The target was a DUF333 domain-containing protein from Terasakiella sp.

Target sequence: MSSLAMVTLPNPASAHCNVLGGQSMTETLPNGAEFGVCHFDDNRQCGEWALLRGDCPVGGVRVTGYTTPEQRYCALTGGQLGGKDNLEICTMRNGEVCVLADLFKGICPSFTKGRM

Starting nanobody (numbered sequentially, not by an antibody scheme): QVQLVESGGGLAQAGGSLRLSCAASGRISSSFAVAWFRQPPGKEREFVAAGSWSGGSTYYADSVKGRFTISRDNAKNTVYLQMNSLKPEDTAVYYCAAWDLYDENPDNPKLYWGQGTQVTVSS

Backbone model:
Amino acid sequence: MSSLAMVTLPNPASAHCNVLGGQSMTETLPNGAEFGVCHFDDNRQCGEWALLRGDCPVGGVRVTGYTTPEQRYCALTGGQLGGKDNLEICTMRNGEVCVLADLFKGICPSFTKGRM
Amino acid sequence: QVQLVESGGGLAQAGGSLRLSCAASGRISSSFAVAWFRQPPGKEREFVAAGSWSGGSTYYADSVKGRFTISRDNAKNTVYLQMNSLKPEDTAVYYCAAWDLYDENPDNPKLYWGQGTQVTVSS
């Protein structure tokens, strides 16, 4: 048996990805955090937990149309890209709004309550 | 904090049935989902079945589809795994796990685990 450090713990989001016919892969964000992504055919992807929540379209989003990693990340978490005051923003499904770069860096969302 | 206790394990004959229970205590809400995992002897813990507390999707590992059914009794805060047409390869310790679909860290939510219940299926 490989060491436990090389084996991911059981994860309902990865299992759900596999049941849907996707391939689960891990990415590292700029702050060092890991982000699980479900990969489908035709460059369609979704964050594993966003997919499990139903925040992505069935079969993922096509990522070849995003011009920056920050835009892709917003889409993969189920958020909607937008603009405000000359800044790119991500509006998450729980209604929180983040500057796109802050979301990608893990600075946003900050300390919050009332998520739903 | 959520605490989970599995029960209903035991010995069964191949082709038989067992019903496992996962009883939850503490704060549990309609946004929680529950999954069943199992650990066969000498193997890693593997996924079995999942469904949400609020009636979201259910999904199953291929090895148990059509034989196992997940269900819930809201009045008892209990999730069940009905296991039919049991096979010796279903022998394992069965665990329930729960998580909040809208955790503060939605892309890495906290998982709560039960202690496990042994299921042994003889040929």
């Amino acid at each position: 048996m490989s060491s436990l450090a090389m084996v991911t713990l059981p994860n309902p989001a990865s299992a759900h990805c596999n049941v849907l016919g996707g391939q689960s892969m891990t990415e590292t964000l700029p702050n060092g955090a890991e982000f699980g992504v479900c990969h489908f055919d035709d460059n369609r992807q979704c964050g594993e937990w966003a997919l499990l929540r139903g925040d992505c379209p069935v079969g993922g989003v096509r990522v070849t149309g995003y011009t920056t990693p920050e835009q892709r990340y917003c889409a993969l978490t189920g958020g909607q890209l937008g603009g405000k005051d000359n800044l790119e923003i991500c509006t998450m499904r729980n209604g929180e709004v983040c500057v796109l770069a802050d979301l990608f860096k893990g600075i946003c969302p900050s300390f919050t309550k009332g998520r739903m | 904090q959520v605490q989970l206790v599995e029960s209903g394990g035991g010995l069964a004959q191949a082709g038989g049935s067992l019903r496992l229970s996962c009883a939850a205590s503490g704060r549990i809400s309609s946004s929680f989902a529950v999954a069943w995992f199992r650990q066969p002897p000498g193997k890693e813990r593997e996924f079995v079945a999942a469904g949400s507390w609020s009636g979201g999707s259910t999904y199953y590992a291929d090895s148990v589809k059509g034989r196992f059914t997940i269900s819930r009794d809201n009045a008892k805060n209990t999730v069940y795994l009905q296991m039919n047409s049991l096979k010796p390869e279903d022998t394992a310790v069965y665990y329930c796990a729960a998580w909040d679909l809208y955790d503060e860290n939605p892309d890495n939510p906290k998982l709560y685990w039960g202690q496990g219940t042994q299921v042994t299926v003889s040929s």

All structures and outcomes below are computed predictions, and none was tested experimentally.

## Candidate 1: D107T

With D107T in the binder's CDR3, predicted affinity worsened. D107 had formed a salt bridge with target R53 and rested against target F35. The threonine variant could not be placed reliably, so the cause of the decline was uncertain. The starting design remained the reference.

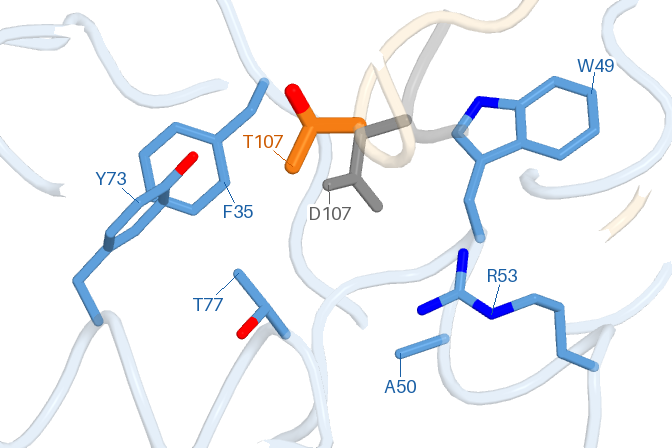
D107T near target F35, W49 and R53, with the old side chain gray, the new one orange and target residues blue. The close-ups each come from a single predicted structure, whose polar contacts are dashed; some don't hold up in repeat predictions, and the text doesn't count them.

## Candidate 2: E104Q

Modelling placed E104Q, in CDR3, about level with the reference. Neither side chain held a steady target contact. The pose shifted, with binder Y59 gaining a hydrogen bond to target H16 and binder D107 losing its packing against target F35. The substitution was not kept.

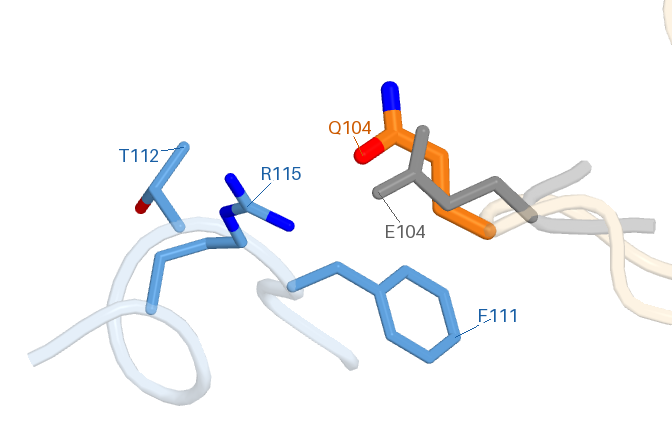
E104Q with target F111, T112 and R115.

## Candidate 3: Y102D

The prediction for Y102D, in CDR3, was improved binding. The tyrosine had only grazed target R115, and the smaller, negatively charged aspartate found no lasting partner, so the contacts did not explain the gain. This candidate became the reference.

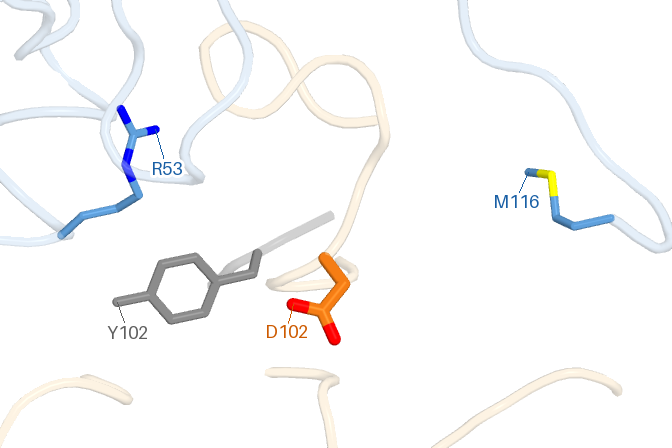
Y102D with target R53 and M116.

## Candidate 4: A35P

With A35P in CDR1, predicted affinity fell sharply. The alanine methyl group had packed against target P12, whereas the variant had no dependable binding pose. Proline removes a backbone hydrogen-bond donor and restricts the chain, which may have distorted this surface. A35 was retained.

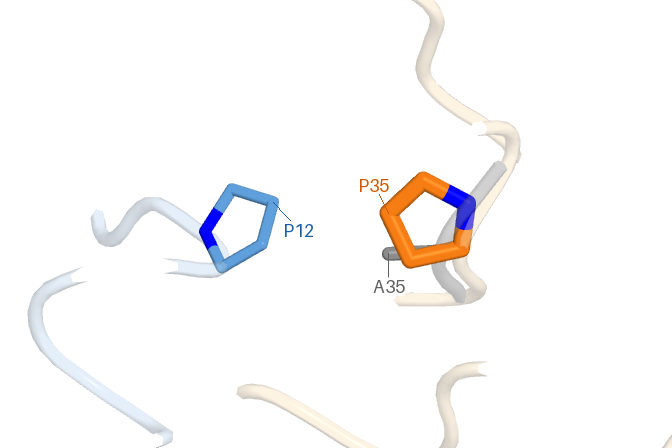
A35P laid onto the reference pose, with target P12.

## Candidate 5: A35N

A35N, at the same position, was computed to rank far below the reference. Its binding pose was uncertain, and it was discarded. Together with the proline result, this suggested that the space against target P12 suited a small nonpolar residue with an ordinary backbone, leaving little room for a polar amide.

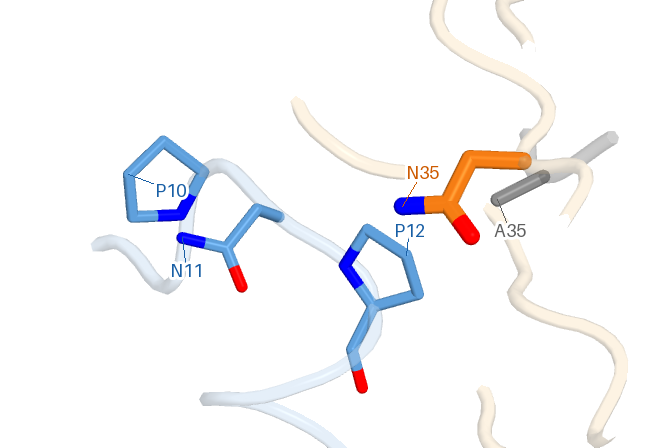
A35N with target P10, N11 and P12.

## Candidate 6: P106T and P109H

The verdict on P106T with P109H, both in CDR3, was greatly reduced predicted binding. The P106 backbone had hydrogen-bonded to target R53, and P109 had lain against target W49. No reliable complex emerged. Replacing both prolines may have loosened the loop, but their effects could not be separated. Neither substitution was kept.

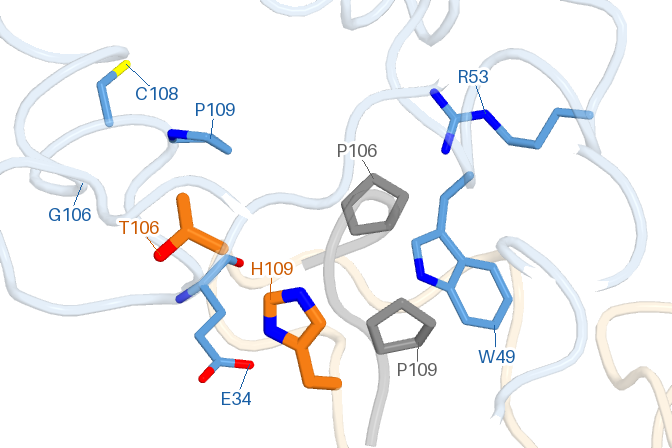
P106T and P109H laid onto the reference pose, with target E34, W49 and R53.

## Candidate 7: S54Y

After S54Y in CDR2, expected affinity declined. Neither the serine nor the much larger tyrosine engaged the target consistently, leaving the loss unexplained by direct contacts. The reference was unchanged.

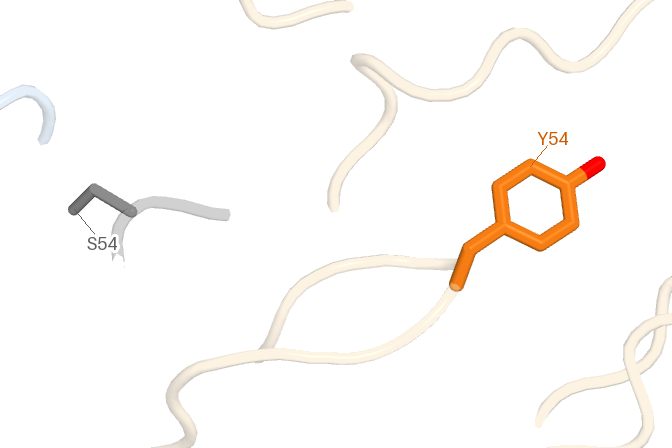
S54Y with the earlier binder laid onto the new pose and no target residue close enough to draw.

## Candidate 8: W99Y and L111A

Modelling ranked the CDR3 pair W99Y and L111A above the reference. W99 had packed against target P12, W49 and L52, and the smaller tyrosine retained P12 and W49. L111 had also touched target P12 and W49, whereas alanine made no steady contact.

Elsewhere, binder Y59 gained contact with target A15 and binder L101 with target W49, while binder F37 lost target P12. Reduced bulk may have let neighbouring residues settle against the target, although neither substitution could be credited alone. Both were carried forward.

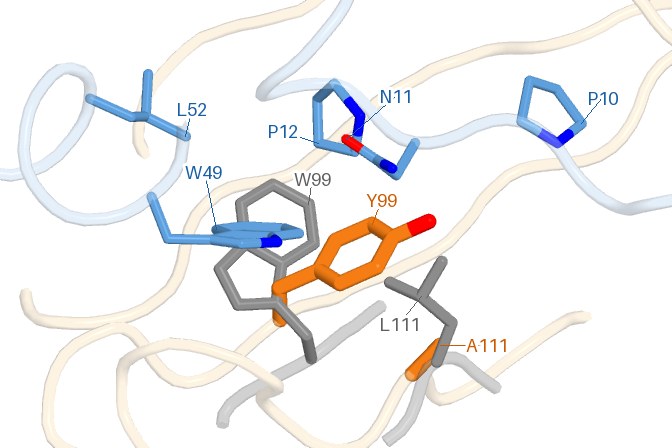
W99Y and L111A with target P12, W49 and L52.

## Candidate 9: Y59M

For Y59M in CDR2, the prediction was reduced binding. Y59 had hydrogen-bonded to the backbone of target P12 and packed against target A15, H16, V19 and L52. Methionine preserved most of that packing but lost L52 and the hydrogen bond. Binder A50 picked up target P12, and binder R45 lost target P10. The site appeared to favor tyrosine's combination of a broad ring and a hydroxyl group, and Y59 was retained.

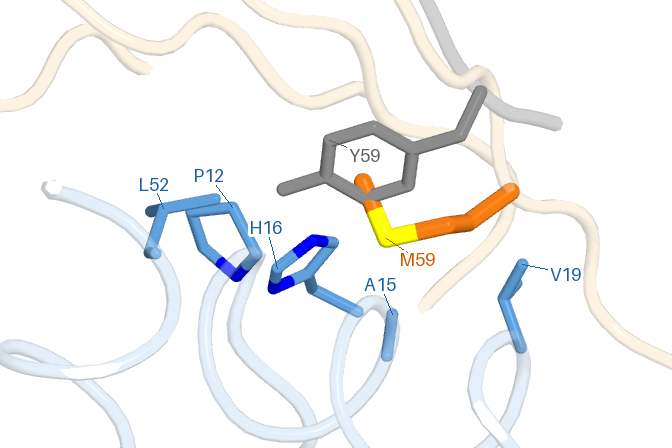
Y59M with target P12, A15, H16, V19 and L52.

## Candidate 10: D107T

When D107T was made in the current reference, predicted affinity was roughly maintained. Threonine packed against target F35, replacing aspartate's salt bridge to target R53 and contact with target T77. The contrast with candidate 1 suggested that the cost of this substitution depended on the surrounding CDR3 sequence. It was not adopted.

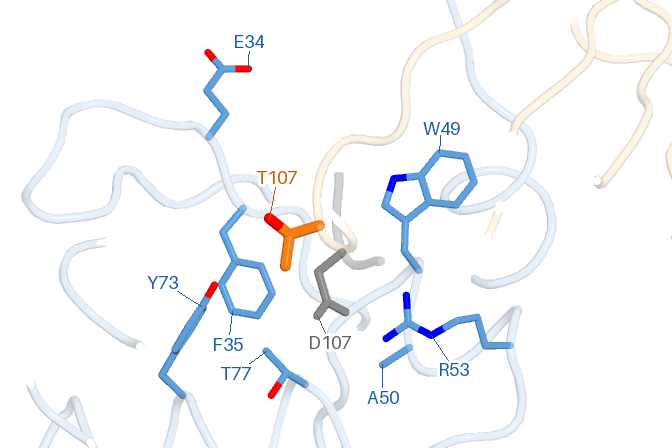
D107T with target F35, R53 and T77.

## Candidate 11: A33V

A33V, in CDR1, was computed to rank above the reference. Alanine had made no persistent contact, whereas valine reached target P12. Binder Y59 also gained packing against that proline, and binder N105 against target F111. The branched side chain probably filled space beside the nonpolar proline ring. This candidate became the reference.

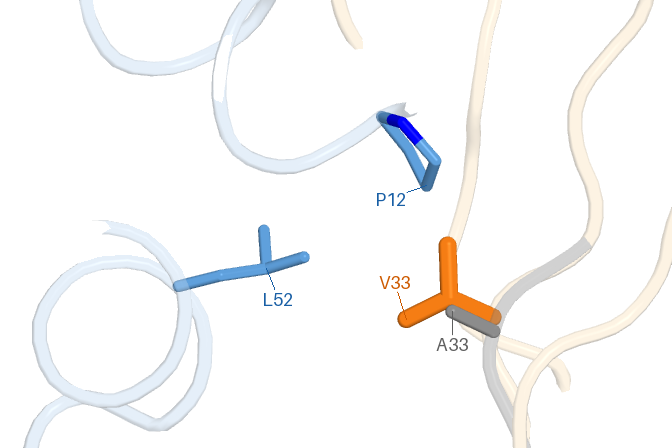
A33V with target P12 and L52.

## Candidate 12: L101W and P106F

The verdict on L101W with P106F, in CDR3, was much weaker predicted binding. L101 had nestled against target W49, L52 and R53, and the P106 backbone had bonded to that same arginine. The variant could not be positioned with confidence and was dropped. Crowding by the aromatic rings or loss of proline's rigidity could have been responsible.

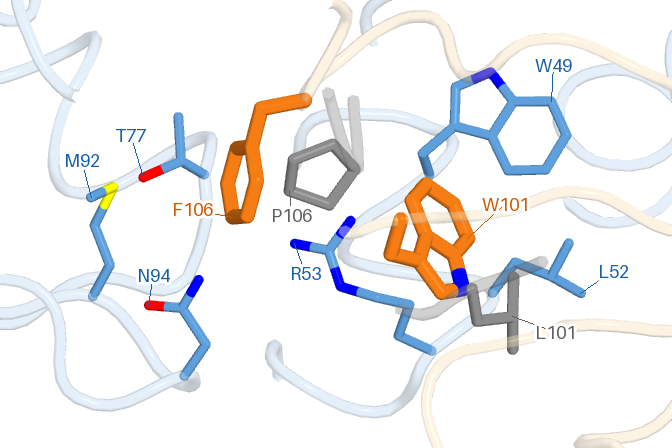
L101W and P106F with target W49, L52 and R53.

## Candidate 13: D107N

With D107N, modelled affinity stayed about the same. Asparagine replaced the salt bridge to target R53 with a hydrogen bond and still touched target T77, while binder Y59 lost its packing against target P12. A negative charge at binder position 107 again seemed dispensable in this background. The reference kept D107.

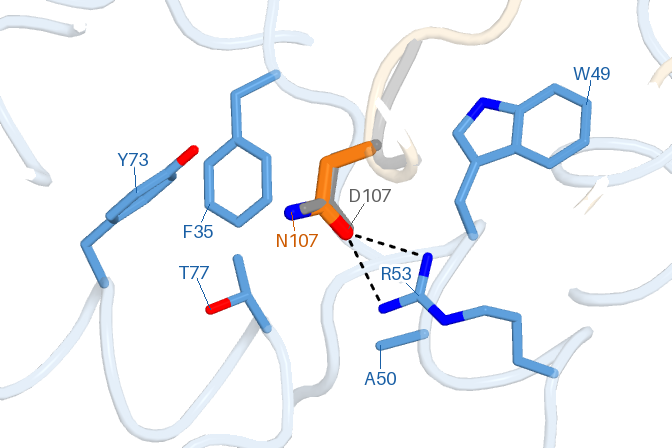
D107N with target F35, R53 and T77.

## Candidate 14: P109L

Modelling put P109L, in CDR3, far below the reference. Proline had packed against target W49, and the leucine variant yielded no trustworthy pose. Because leucine is also nonpolar, the result suggested a need for proline's compact ring or its backbone constraint. P109 was retained.

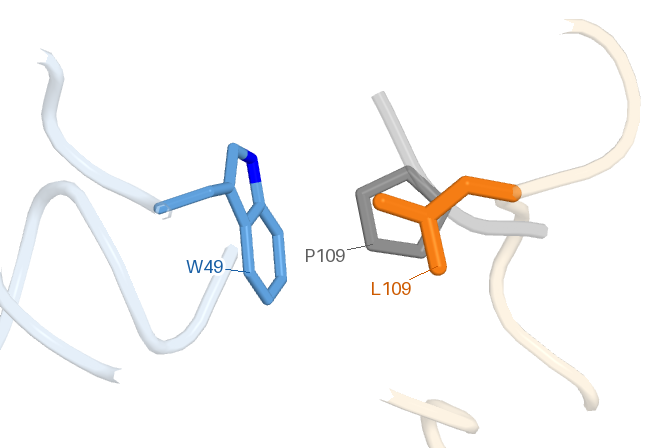
P109L laid onto the reference pose, with target W49.

## Candidate 15: L101F and P106W

The prediction for L101F with P106W was greatly reduced binding. The variant's placement was too uncertain to show whether packing on target W49, L52 and R53, or the backbone hydrogen bond to R53, survived. As in candidate 12, paired aromatic residues seemed poorly accommodated here, although neither position was tested in isolation with one. The pair was discarded.

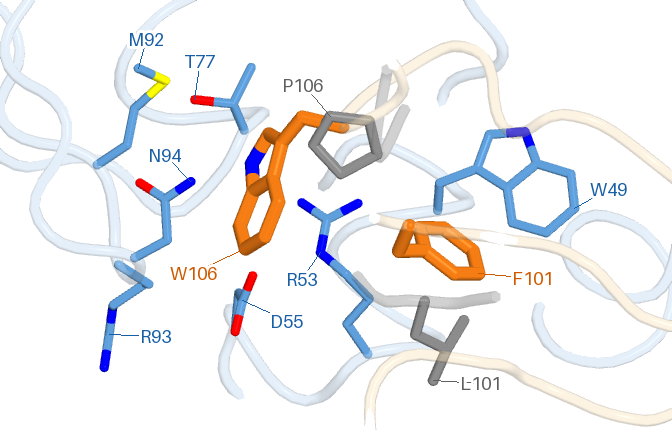
L101F and P106W with target W49, R53 and T77.

## Candidate 16: Y99N and D107T

After Y99N and D107T in CDR3, expected affinity dropped steeply. Y99 had covered target P12 and W49, and D107 had contacted target R53 and T77. No convincing complex was obtained, and the reference stood. Since D107T alone was tolerated in candidate 10, loss of the aromatic ring was the likelier cause, though threonine's effect had varied with background.

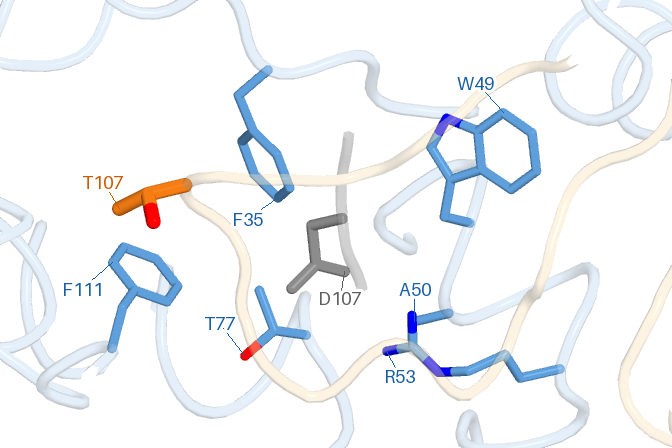
D107T from this candidate laid onto the reference pose, with target F35, R53 and T77.

## Candidate 17: L101V

L101V, in CDR3, was predicted to rank below the reference. Valine still touched target W49 and R53 but no longer reached target L52. Leucine's extra length was probably needed to span this helical patch, and L101 was retained.

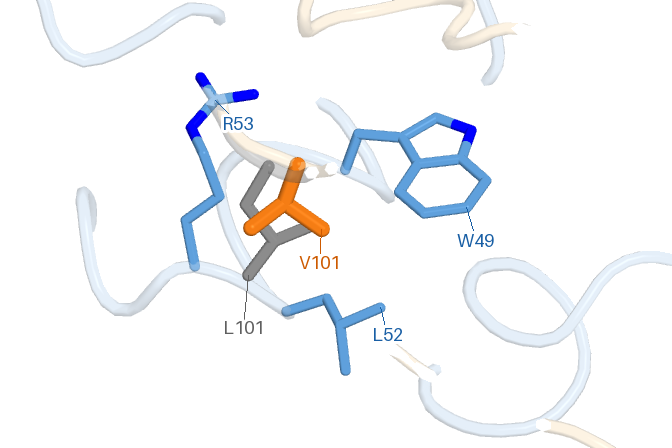
L101V with target W49, L52 and R53.

## Candidate 18: L101S and D107A

The computed verdict on L101S with D107A was far weaker binding. The variant had no well-defined pose and was not kept. Serine offered little nonpolar surface for target W49, L52 and R53, and alanine could not form the salt bridge to R53. Either loss may have contributed.

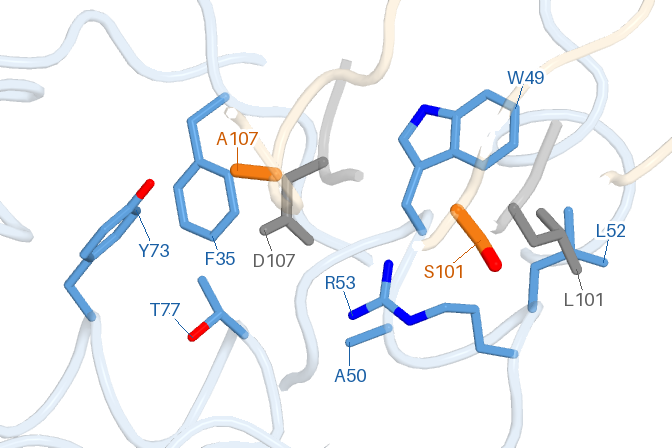
L101S and D107A with target W49, L52, R53 and T77.

## Final design and target preferences

The best design came from candidate 11 and carried A33V, W99Y, Y102D and L111A. Its predicted binding ranked far above that of the start, and its interface was modelled with moderate confidence.

Final sequence: QVQLVESGGGLAQAGGSLRLSCAASGRISSSFVVAWFRQPPGKEREFVAAGSWSGGSTYYADSVKGRFTISRDNAKNTVYLQMNSLKPEDTAVYYCAAYDLDDENPDNPKAYWGQGTQVTVSS

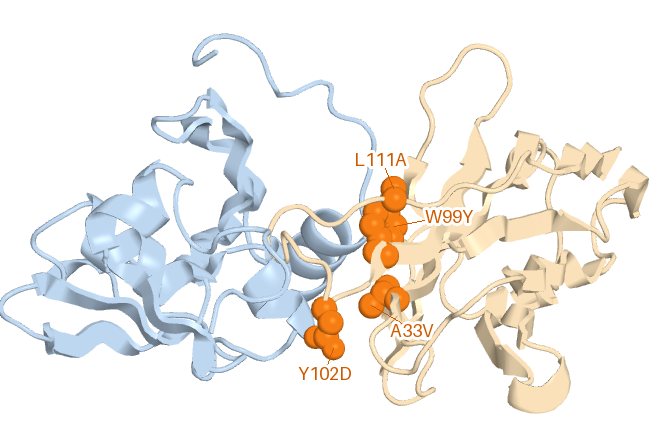
The final complex, with the target pale blue, the binder pale orange and the side chains of A33V, W99Y, Y102D and L111A as orange spheres.

The predictions favored close, largely nonpolar packing around target P12 and across target W49, L52 and R53. Around P12, the binder fared best with valine at 33, a small alanine at 35 and tyrosine at 59, which supplied both a hydrogen bond and broad packing. An aromatic residue at binder position 99 linked target P12 to W49, and tyrosine was preferred there when accompanied by alanine at 111. Binder framework residues F37, R45 and F47 together covered target P10, N11 and A15 but were never varied.

Around target W49 and R53, the predictions favored leucine's reach at binder position 101 and proline at 109. Binder P106, which bonded to R53 through its backbone, also appeared worth preserving, although it was only replaced in paired substitutions. In later backgrounds, binder position 107 accepted aspartate, asparagine or threonine. Binder E104 and N105 added contact with target F111, and aspartate was preferred at 102 without an evident contact. The changes to avoid, according to the predictions, were proline or asparagine at binder position 35, tyrosine at 54, loss of the rings at 59 or 99, shorter side chains at 101, paired aromatics at 101 and 106, and replacement of P109.